The target is an HD/PDEase domain-containing protein from Candidatus Marsarchaeota group 2, possibly just one domain of it.

Target sequence: MDIMVGKVTDFIHDSRDLMHVRRFTTVRGFQDESVAEHSYYTTLYAMVICDLEAAEGRRVDASEVLRRCLLHDLDEARVSDIPRPIKHANHEVQSTISKISAQVYEELVSPLPPIVRDEYVRLWNKDSSYEAKVQKAADLLEALAWAIEEQTMGNMRVKSLKIAENLLAEIREIGVPSATKIAEQLISEIH

Starting minibinder: RRSRRSEVIRAAVELLAIASKRGDDEAAAKIAEFLRSLLDSGEYDEEDRAVLRDVLREWERRQ

Here is the predicted structure of the unmutated complex.
């Protein structure tokens, strides 16, 4: 297994680039968050959401969710966090970005043993599972937490653009009850 | 500090470089077309436009 360990070390080194990738925000903020920090908090919030869902009798595979969270933005180690104006420029640009991200991700995990690599590709790709919904809700919840802290610190642009309210609406649309409840409680703290 | 518009340009230029390095000519051409639309929009300052012109000139030279 020496060959596999050597190739795994490439993944270890490459993934550390996430701590140097800055999150793009629509407005400039006081807090400069890395993609690695975003991923940590997203995963932590997803853990809480999974536990609350289970407590309410909604079955969710927490291991699946947490692994999806950790891998979700790994391609940004190579592509960076792409600004929304580019992502939403038009359908062809959006499709091109998605293709590049997938190719980059496949290269990042390519040093891993085939069984592990194929599983990490599956976990990274979006699907309609409840676990994917929980991952997305946690991702949005992390952004909401950031926006609330920015407003509390006096960021009037975040407030005037209603970033927190827009994120709450997106979280409601996902339809994960525990995530919605957390989001509603968080936003009540600034009203 | 860089403006949000300068960050958009920088990110798009990085995407072009990635597509080019990977030999994905179709993706590169679409990103280059997007960069040209930014240059033609008139929404960017001279520093940003100079970057766009340099990048597009190099892309076109390699075609």
């Amino acid at each position: 297994m020496d060959i596999m360990v050597g190739k795994v070390t490439d993944f270890i080194h490459d993934s550390r680039d996430l701590m140097h990738v800055r999150r793009f925000t629509t407005v400039r903020g006081f807090q400069d968050e890395s993609v690695a920090e975003h991923s940590y908090y997203t995963t932590l919030y997803a853990m809480v959401i999974c536990d609350l869902e289970a407590a309410e009798g909604r079955r969710v595979d927490a291991s699946e969710v947490l692994r999806r969270c950790l891998l979700h933005d790994l391609d940004e180690a190579r592509v960076s966090d792409i600004p929304r104006p580019i992502k939403h420029a038009n359908h062809e640009v959006q499709s091109t970005i998605s293709k590049i991200s997938a190719q980059v991700y496949e290269e990042l995990v390519s040093p891993l043993p085939p069984i592990v690599r194929d599983e990490y590709v599956r976990l990274w790709n979006k699907d309609s599972s409840y676990e994917a919904k929980v991952q997305k809700a946690a991702d949005l919840l992390e952004a909401l937490a950031w926006a609330i802290e920015e407003q509390t610190m006096g960021n009037m642009r975040v407030k005037s653009l209603k970033i927190a309210e827009n994120l709450l609406a997106e979280i409601r649309e996902i339809g994960v009850p525990s995530a919605t409840k957390i989001a509603e409680q968080l936003i009540s703290e600034i009203h | 500090r860089r403006s949000r518009r300068s960050e958009v340009i920088r990110a798009a230029v990085e995407l072009l470089a990635i597509a080019s390095k990977r030999g994905d000519d179709e993706a590169a051409a679409k990103i280059a077309e997007f960069l040209r639309s930014l240059l033609d929009s008139g929404e960017y300052d001279e520093e940003d436009r100079a970057v766009l012109r340099d990048v597009l000139r190099e892309w076109e030279r390699r075609q």

All structures and effects here are computed, by comparing predicted interfaces, and none has been measured.

What happens when the binder's arginine 22 is swapped to lysine?

Predicted affinity is essentially unchanged. From the first helix, Lys22 still lies against the target's Gln103 and forms a salt bridge with Glu107. Only the hydrogen bond to Gln103 goes, so that bond seems to matter little. The starting design remains the reference.

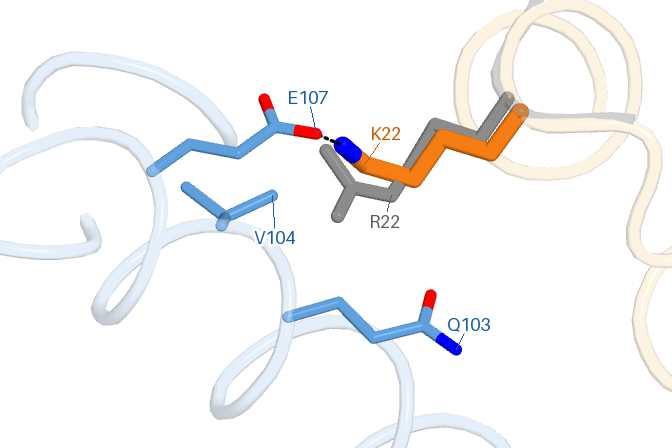
Arginine 22 to lysine near the target's Gln103, Val104 and Glu107, with the old side chain gray, the new one orange and target residues blue. Throughout, dashed lines are the polar contacts of just the one model drawn; the text counts only contacts that most of the models share.

What about arginine 1 to tyrosine, serine 3 to arginine and lysine 30 to glutamate together?

This design is a poorer predicted binder and is set aside. In the reference, Arg1 and Ser3 lie near the target's Arg28, and Lys30, in the second helix, grazes the target's Glu92 and Thr96. Two swaps could bring like charges together, but the new placement is too uncertain to show a cause.

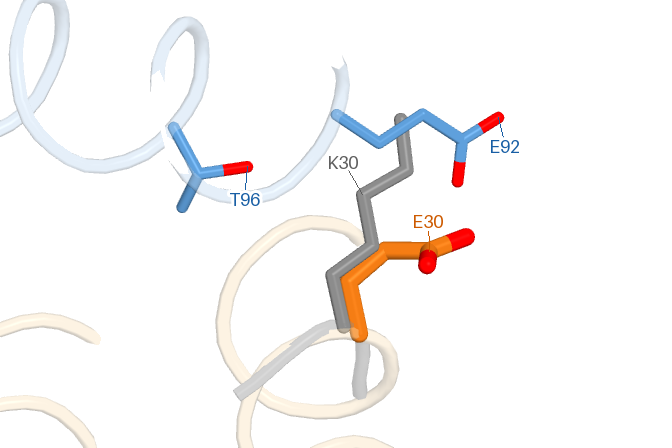
Lysine 30 to glutamate near the target's Glu92 and Thr96, with the variant overlaid on the reference pose.

How does arginine 22 to leucine fare?

It is predicted to stabilize the complex greatly and becomes the reference. Leu22 still rests on the target's Gln103, giving up the hydrogen bond and the Glu107 salt bridge. Nearby, the binder's Asp24 gains a hydrogen bond to Gln103, Glu26 pairs with the target's Lys99, and Ala27 meets its Ile100. A compact nonpolar side chain may let this region settle closer than arginine or lysine does.

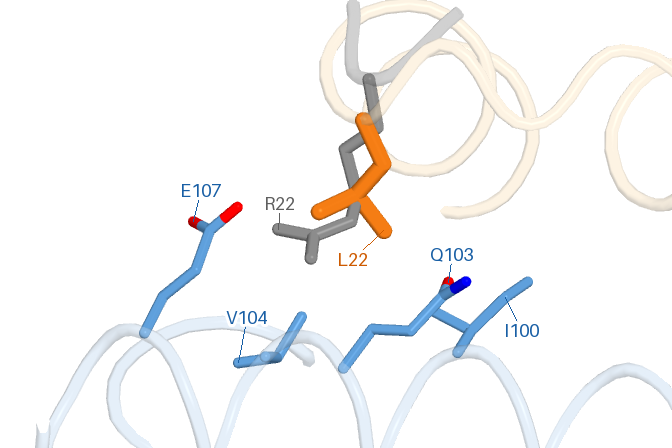
Arginine 22 to leucine, with the target's Ile100, Gln103, Val104 and Glu107.

What does valine 8 to isoleucine do?

Predicted affinity barely moves, so Val8 stays. Either first-helix side chain sits on the target's Pro85 and Ile86, suggesting that the extra carbon adds little. The binder's Arg4 trades its contacts with Phe24 and Thr25 for one with Thr26, while its Glu7 picks up Thr25.

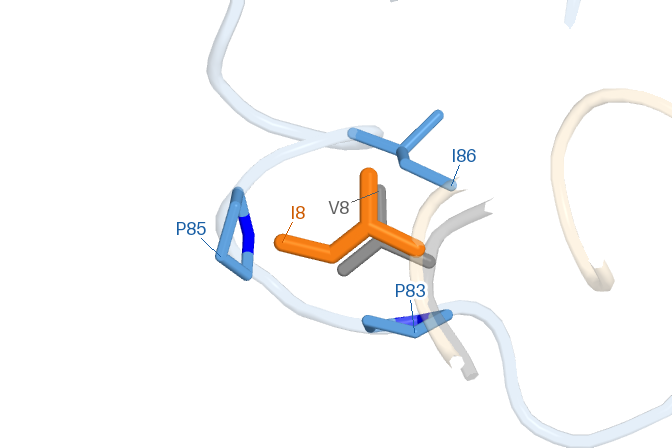
Valine 8 to isoleucine beside the target's Pro83, Pro85 and Ile86.

What comes of lysine 21 to arginine, alanine 27 to serine and phenylalanine 34 to tyrosine?

The result is a better predicted binder and the new reference. Lys21 had no lasting contact, whereas Arg21 reaches from the first helix to form a salt bridge with the target's Glu107. In the second helix, Ser27 keeps the contact with Ile100, and Tyr34 covers Ile86, Ala89 and Val93 as phenylalanine did. The bridge is a plausible cause, but no swap was tested alone.

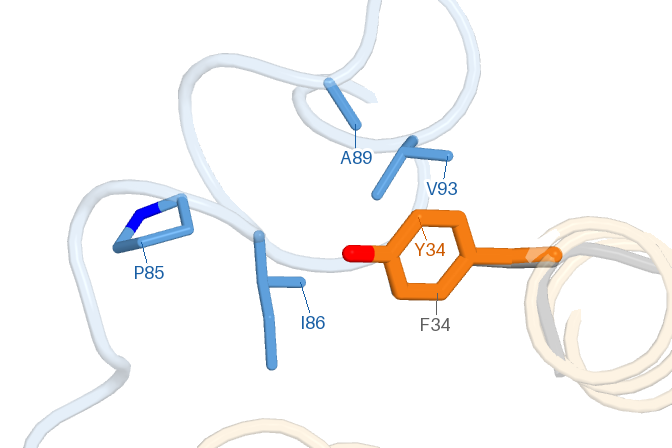
Phenylalanine 34 to tyrosine, with the target's Pro85, Ile86, Ala89 and Val93.

How does the design respond to leucine 22 to phenylalanine, aspartate 24 to glutamate and serine 27 to aspartate?

Predicted affinity is much lower, and the reference stands. Phe22 shifts from the target's Gln103 to Val104. Glu24, in the loop between the helices, keeps the Lys99 salt bridge but loses the Gln103 hydrogen bond, while Asp27 adds its own bridge to Lys99. The binder's Val8 loses Pro85, and its Leu15 loses Ile82 and Ile100, so the bulkier trio may lift the first helix off this nonpolar surface.

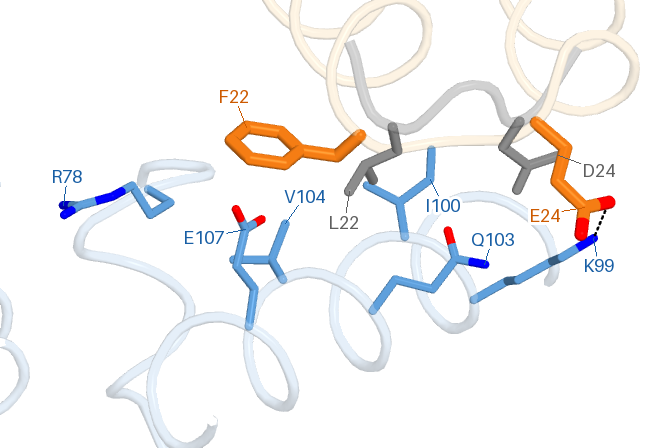
Leucine 22 to phenylalanine and aspartate 24 to glutamate, with the target's Arg78, Lys99, Ile100, Gln103, Val104 and Glu107.

What if the swaps are arginine 2 to glutamate, aspartate 24 to tyrosine and isoleucine 31 to tyrosine?

They are predicted to destabilize the complex severely and are dropped. Arg2 only brushed the target's Arg28, but Asp24 held Lys99 and Gln103, and Ile31 leaned on Thr96 from the second helix. Tyrosine cannot replace aspartate's charge, although without a reliable pose the loss cannot be assigned.

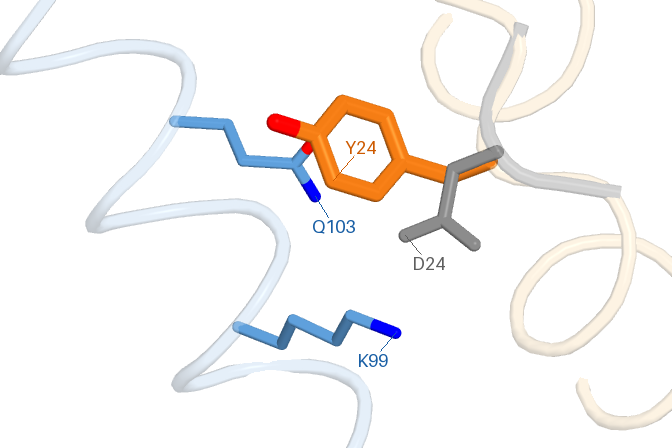
Aspartate 24 to tyrosine near the target's Lys99 and Gln103, with the variant overlaid on the reference pose.

Where does alanine 12 to glycine lead?

Predicted affinity stays about level, and Ala12 is retained. This first-helix position hardly reaches the target's Ile86 with either residue, so its methyl group apparently contributes little.

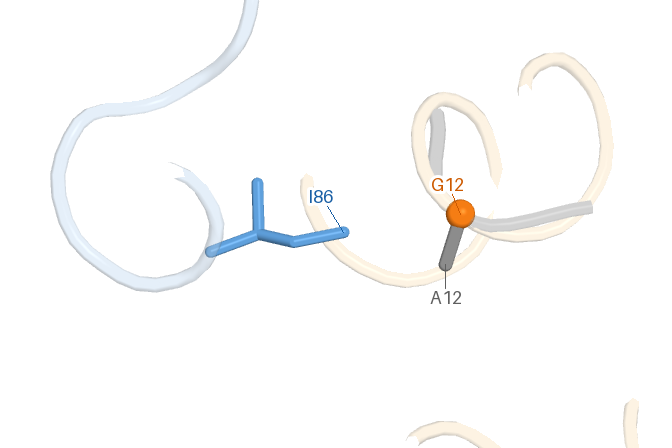
Alanine 12 to glycine near the target's Ile86.

And leucine 22 to threonine with lysine 30 to asparagine?

This is a far poorer predicted binder and is not kept. Thr22 only skims the target's Gln103 and Glu107, where leucine packed. Asn30 exchanges a salt bridge with Glu92 for a hydrogen bond to Thr96. The binder's Leu15, Ala19 and Glu26 also lose contacts with Ile97, Ile100 and Lys99, respectively. Either shorter, polar side chain could be loosening the fit.

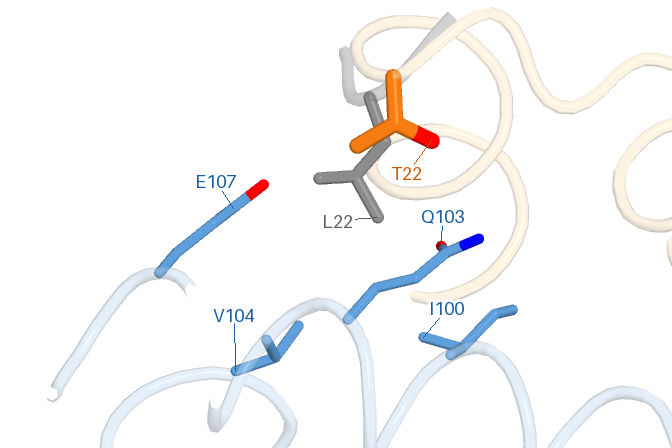
Leucine 22 to threonine, with the target's Ile100, Gln103, Val104 and Glu107.

What does isoleucine 31 to tyrosine do by itself?

Predicted affinity is sharply lower, so Ile31 stays. Isoleucine fits against the target's Thr96, while the tyrosine design finds no dependable placement. The ring is probably too bulky here, and this swap alone could account for the earlier triple that contained it.

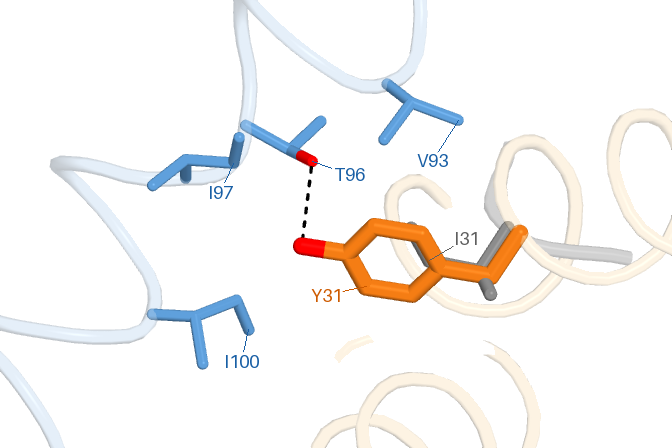
Isoleucine 31 to tyrosine, with the target's Val93, Thr96, Ile97 and Ile100.

How do arginine 4 to glycine, arginine 21 to methionine and lysine 30 to leucine combine?

Together they are predicted to destabilize the complex heavily, leaving the reference in place. Arg4, early in the first helix, lay on the target's Phe24 and Arg28 and hydrogen-bonded to the Thr25 backbone, whereas glycine holds nothing. Met21 forfeits the Glu107 salt bridge, and Leu30 the Glu92 one. With three attachments lost, their shares cannot be separated.

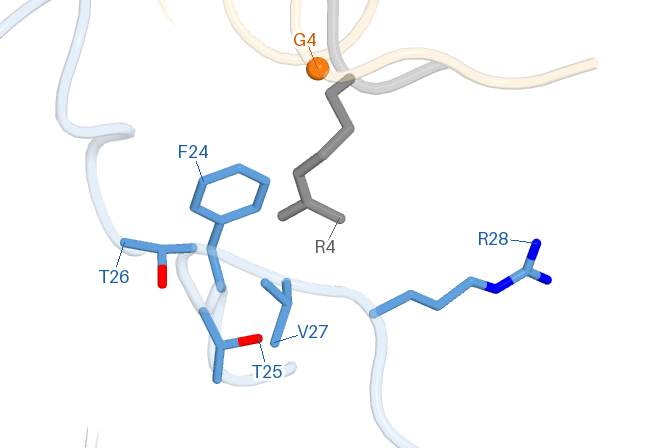
Arginine 4 to glycine beside the target's Phe24, Thr25, Thr26, Val27 and Arg28.

What is the effect of leucine 22 to arginine in the current reference?

It gives a much poorer predicted binder, and leucine remains. Arg22 hydrogen-bonds to the target's Gln103 backbone and pairs with Glu107, but the binder's Arg21 loses its own bridge there and Ala19 leaves Ile100. The arginines may compete for one partner, with the long side chain again preventing a close fit.

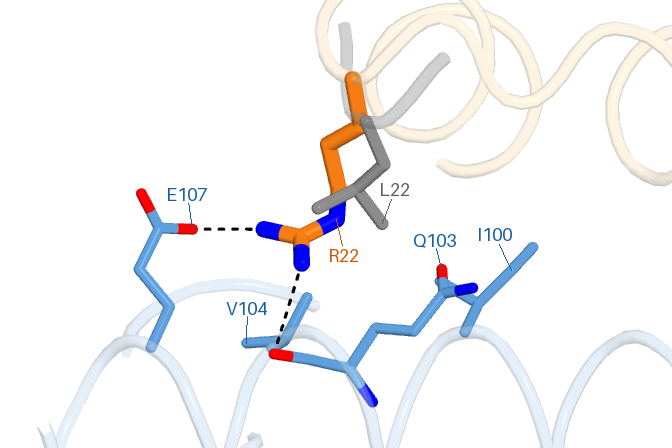
Leucine 22 to arginine, with the target's Ile100, Gln103, Val104 and Glu107.

What follows from arginine 2 to methionine, alanine 19 to leucine and aspartate 24 to glutamate?

Predicted affinity is far lower, and none is carried forward. In the reference, Arg2 is peripheral, Ala19 in the first helix sits against the target's Ile100, and Asp24 engages Lys99 and Gln103. Larger side chains at 19 and 24 might crowd the interface, but the pose is too doubtful to tell.

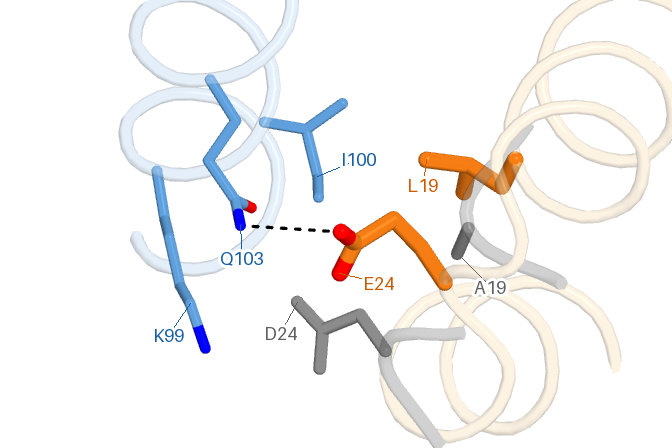
Aspartate 24 to glutamate and alanine 19 to leucine, with the target's Lys99, Ile100 and Gln103.

How does lysine 30 to histidine compare?

The swap is predicted to destabilize the complex, so Lys30 stays. His30 touches the target's Glu92 and hydrogen-bonds to Thr96, but the Glu92 salt bridge disappears, as does the binder's Leu22 contact with Glu107. The polar ring apparently offers too little in exchange.

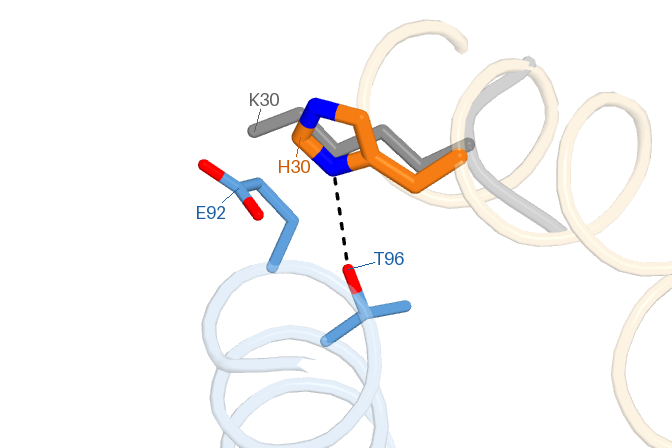
Lysine 30 to histidine beside the target's Glu92 and Thr96.

What about isoleucine 18 to serine?

This design is a far poorer predicted binder and is discarded. From the first helix, Ile18 packed against the target's Val79, which serine scarcely reaches. The binder's Arg21 also ends up near the like-charged Arg78 of the target. Losing nonpolar bulk is the likely main cost.

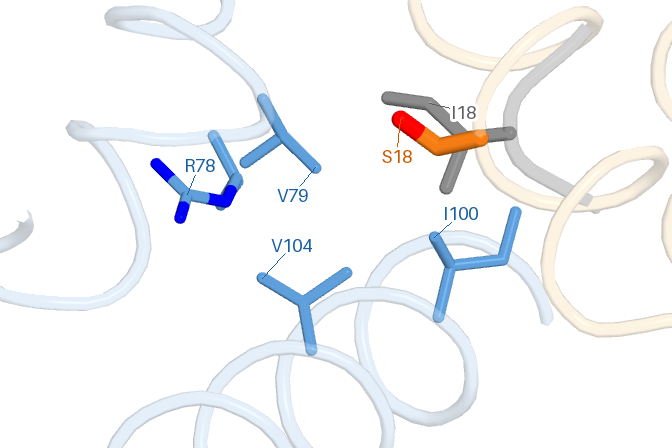
Isoleucine 18 to serine, with the target's Arg78, Val79, Ile100 and Val104.

What happens with isoleucine 31 to serine?

Predicted affinity is lower, and the reference holds. Ser31 makes only glancing contact with the target's Thr96 and Ile100, and new packing of the binder's Asp24 on Gln103 does not compensate. With the tyrosine result, this suggests a site for a medium-sized nonpolar residue.

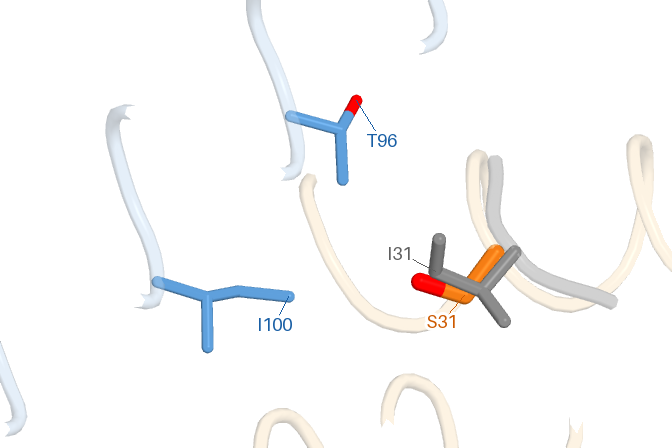
Isoleucine 31 to serine near the target's Thr96 and Ile100.

How does glutamate 14 to leucine turn out?

Predicted affinity is much the same, so Glu14 is kept. This first-helix position exchanges a hydrogen bond to the target's Ser80 for packing on Val79, and the two seem of similar worth.

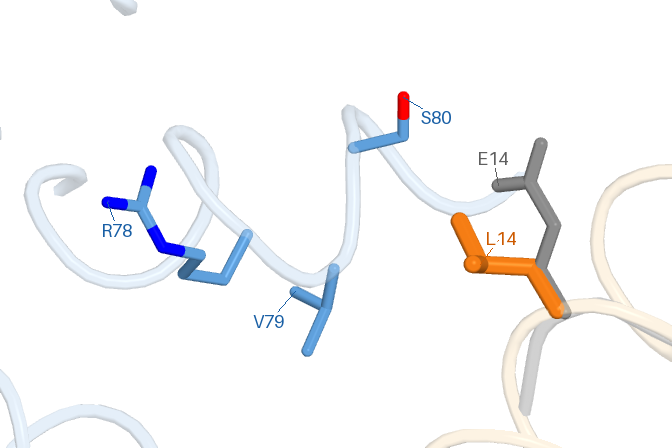
Glutamate 14 to leucine, with the target's Arg78, Val79 and Ser80.

What do lysine 30 to valine and isoleucine 31 to methionine do together?

The pair is predicted to stabilize the complex and becomes the reference. Val30 gives up the salt bridge but nestles against the target's Glu92, Val93 and Thr96, while Met31 preserves the Thr96 contact. Broader packing may outweigh the lost charge pair, though neither swap was tried separately.

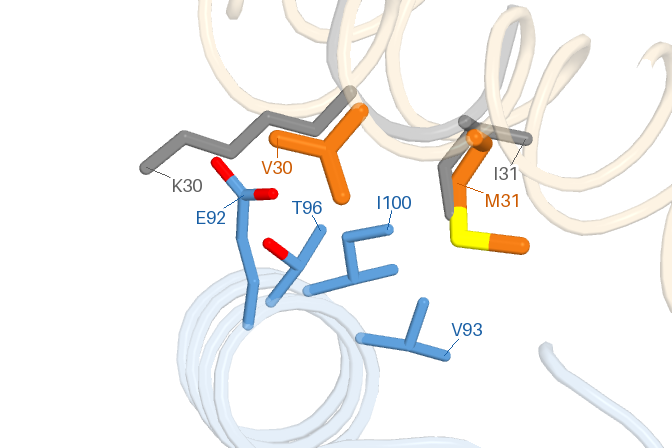
Lysine 30 to valine and isoleucine 31 to methionine, with the target's Glu92, Val93, Thr96 and Ile100.

This design is the best overall, a far better predicted binder than the start, with a confidently modelled interface: RRSRRSEVIRAAVELLAIASRLGDDESAAVMAEYLRSLLDSGEYDEEDRAVLRDVLREWERRQ

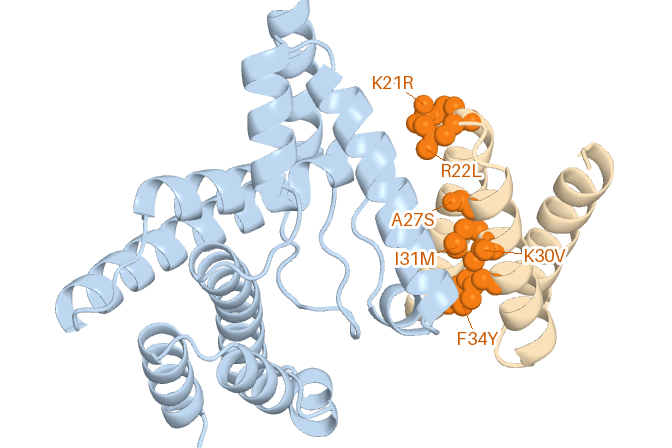
The final complex, with the target pale blue, the binder pale orange and side chains that differ from the start as orange spheres.

The predictions favor a close-fitting nonpolar core. The binder's Val8, Ala11, Leu15, Ile18 and Ala19 cover the target's Val79, Ile82, Pro83, Pro85, Ile86, Ile97 and Ile100, while an aromatic ring at binder position 34 spans Ile86, Ala89 and Val93. Leucine at 22 brings the largest predicted gain, and isoleucine or methionine suits 31, with valine at 30 favored alongside the methionine.

Around that core, the favored design pairs its Arg21 with the target's Glu107 and its Asp24 and Glu26 with Lys99, while its Arg4 holds the Thr25 backbone. Binder positions 8, 12 and 14 tolerate the swaps tried. The predictions argue against long positive side chains at 22, serine at 18 or 31, tyrosine at 31, histidine at 30, and adding a salt bridge at the expense of neighboring packing.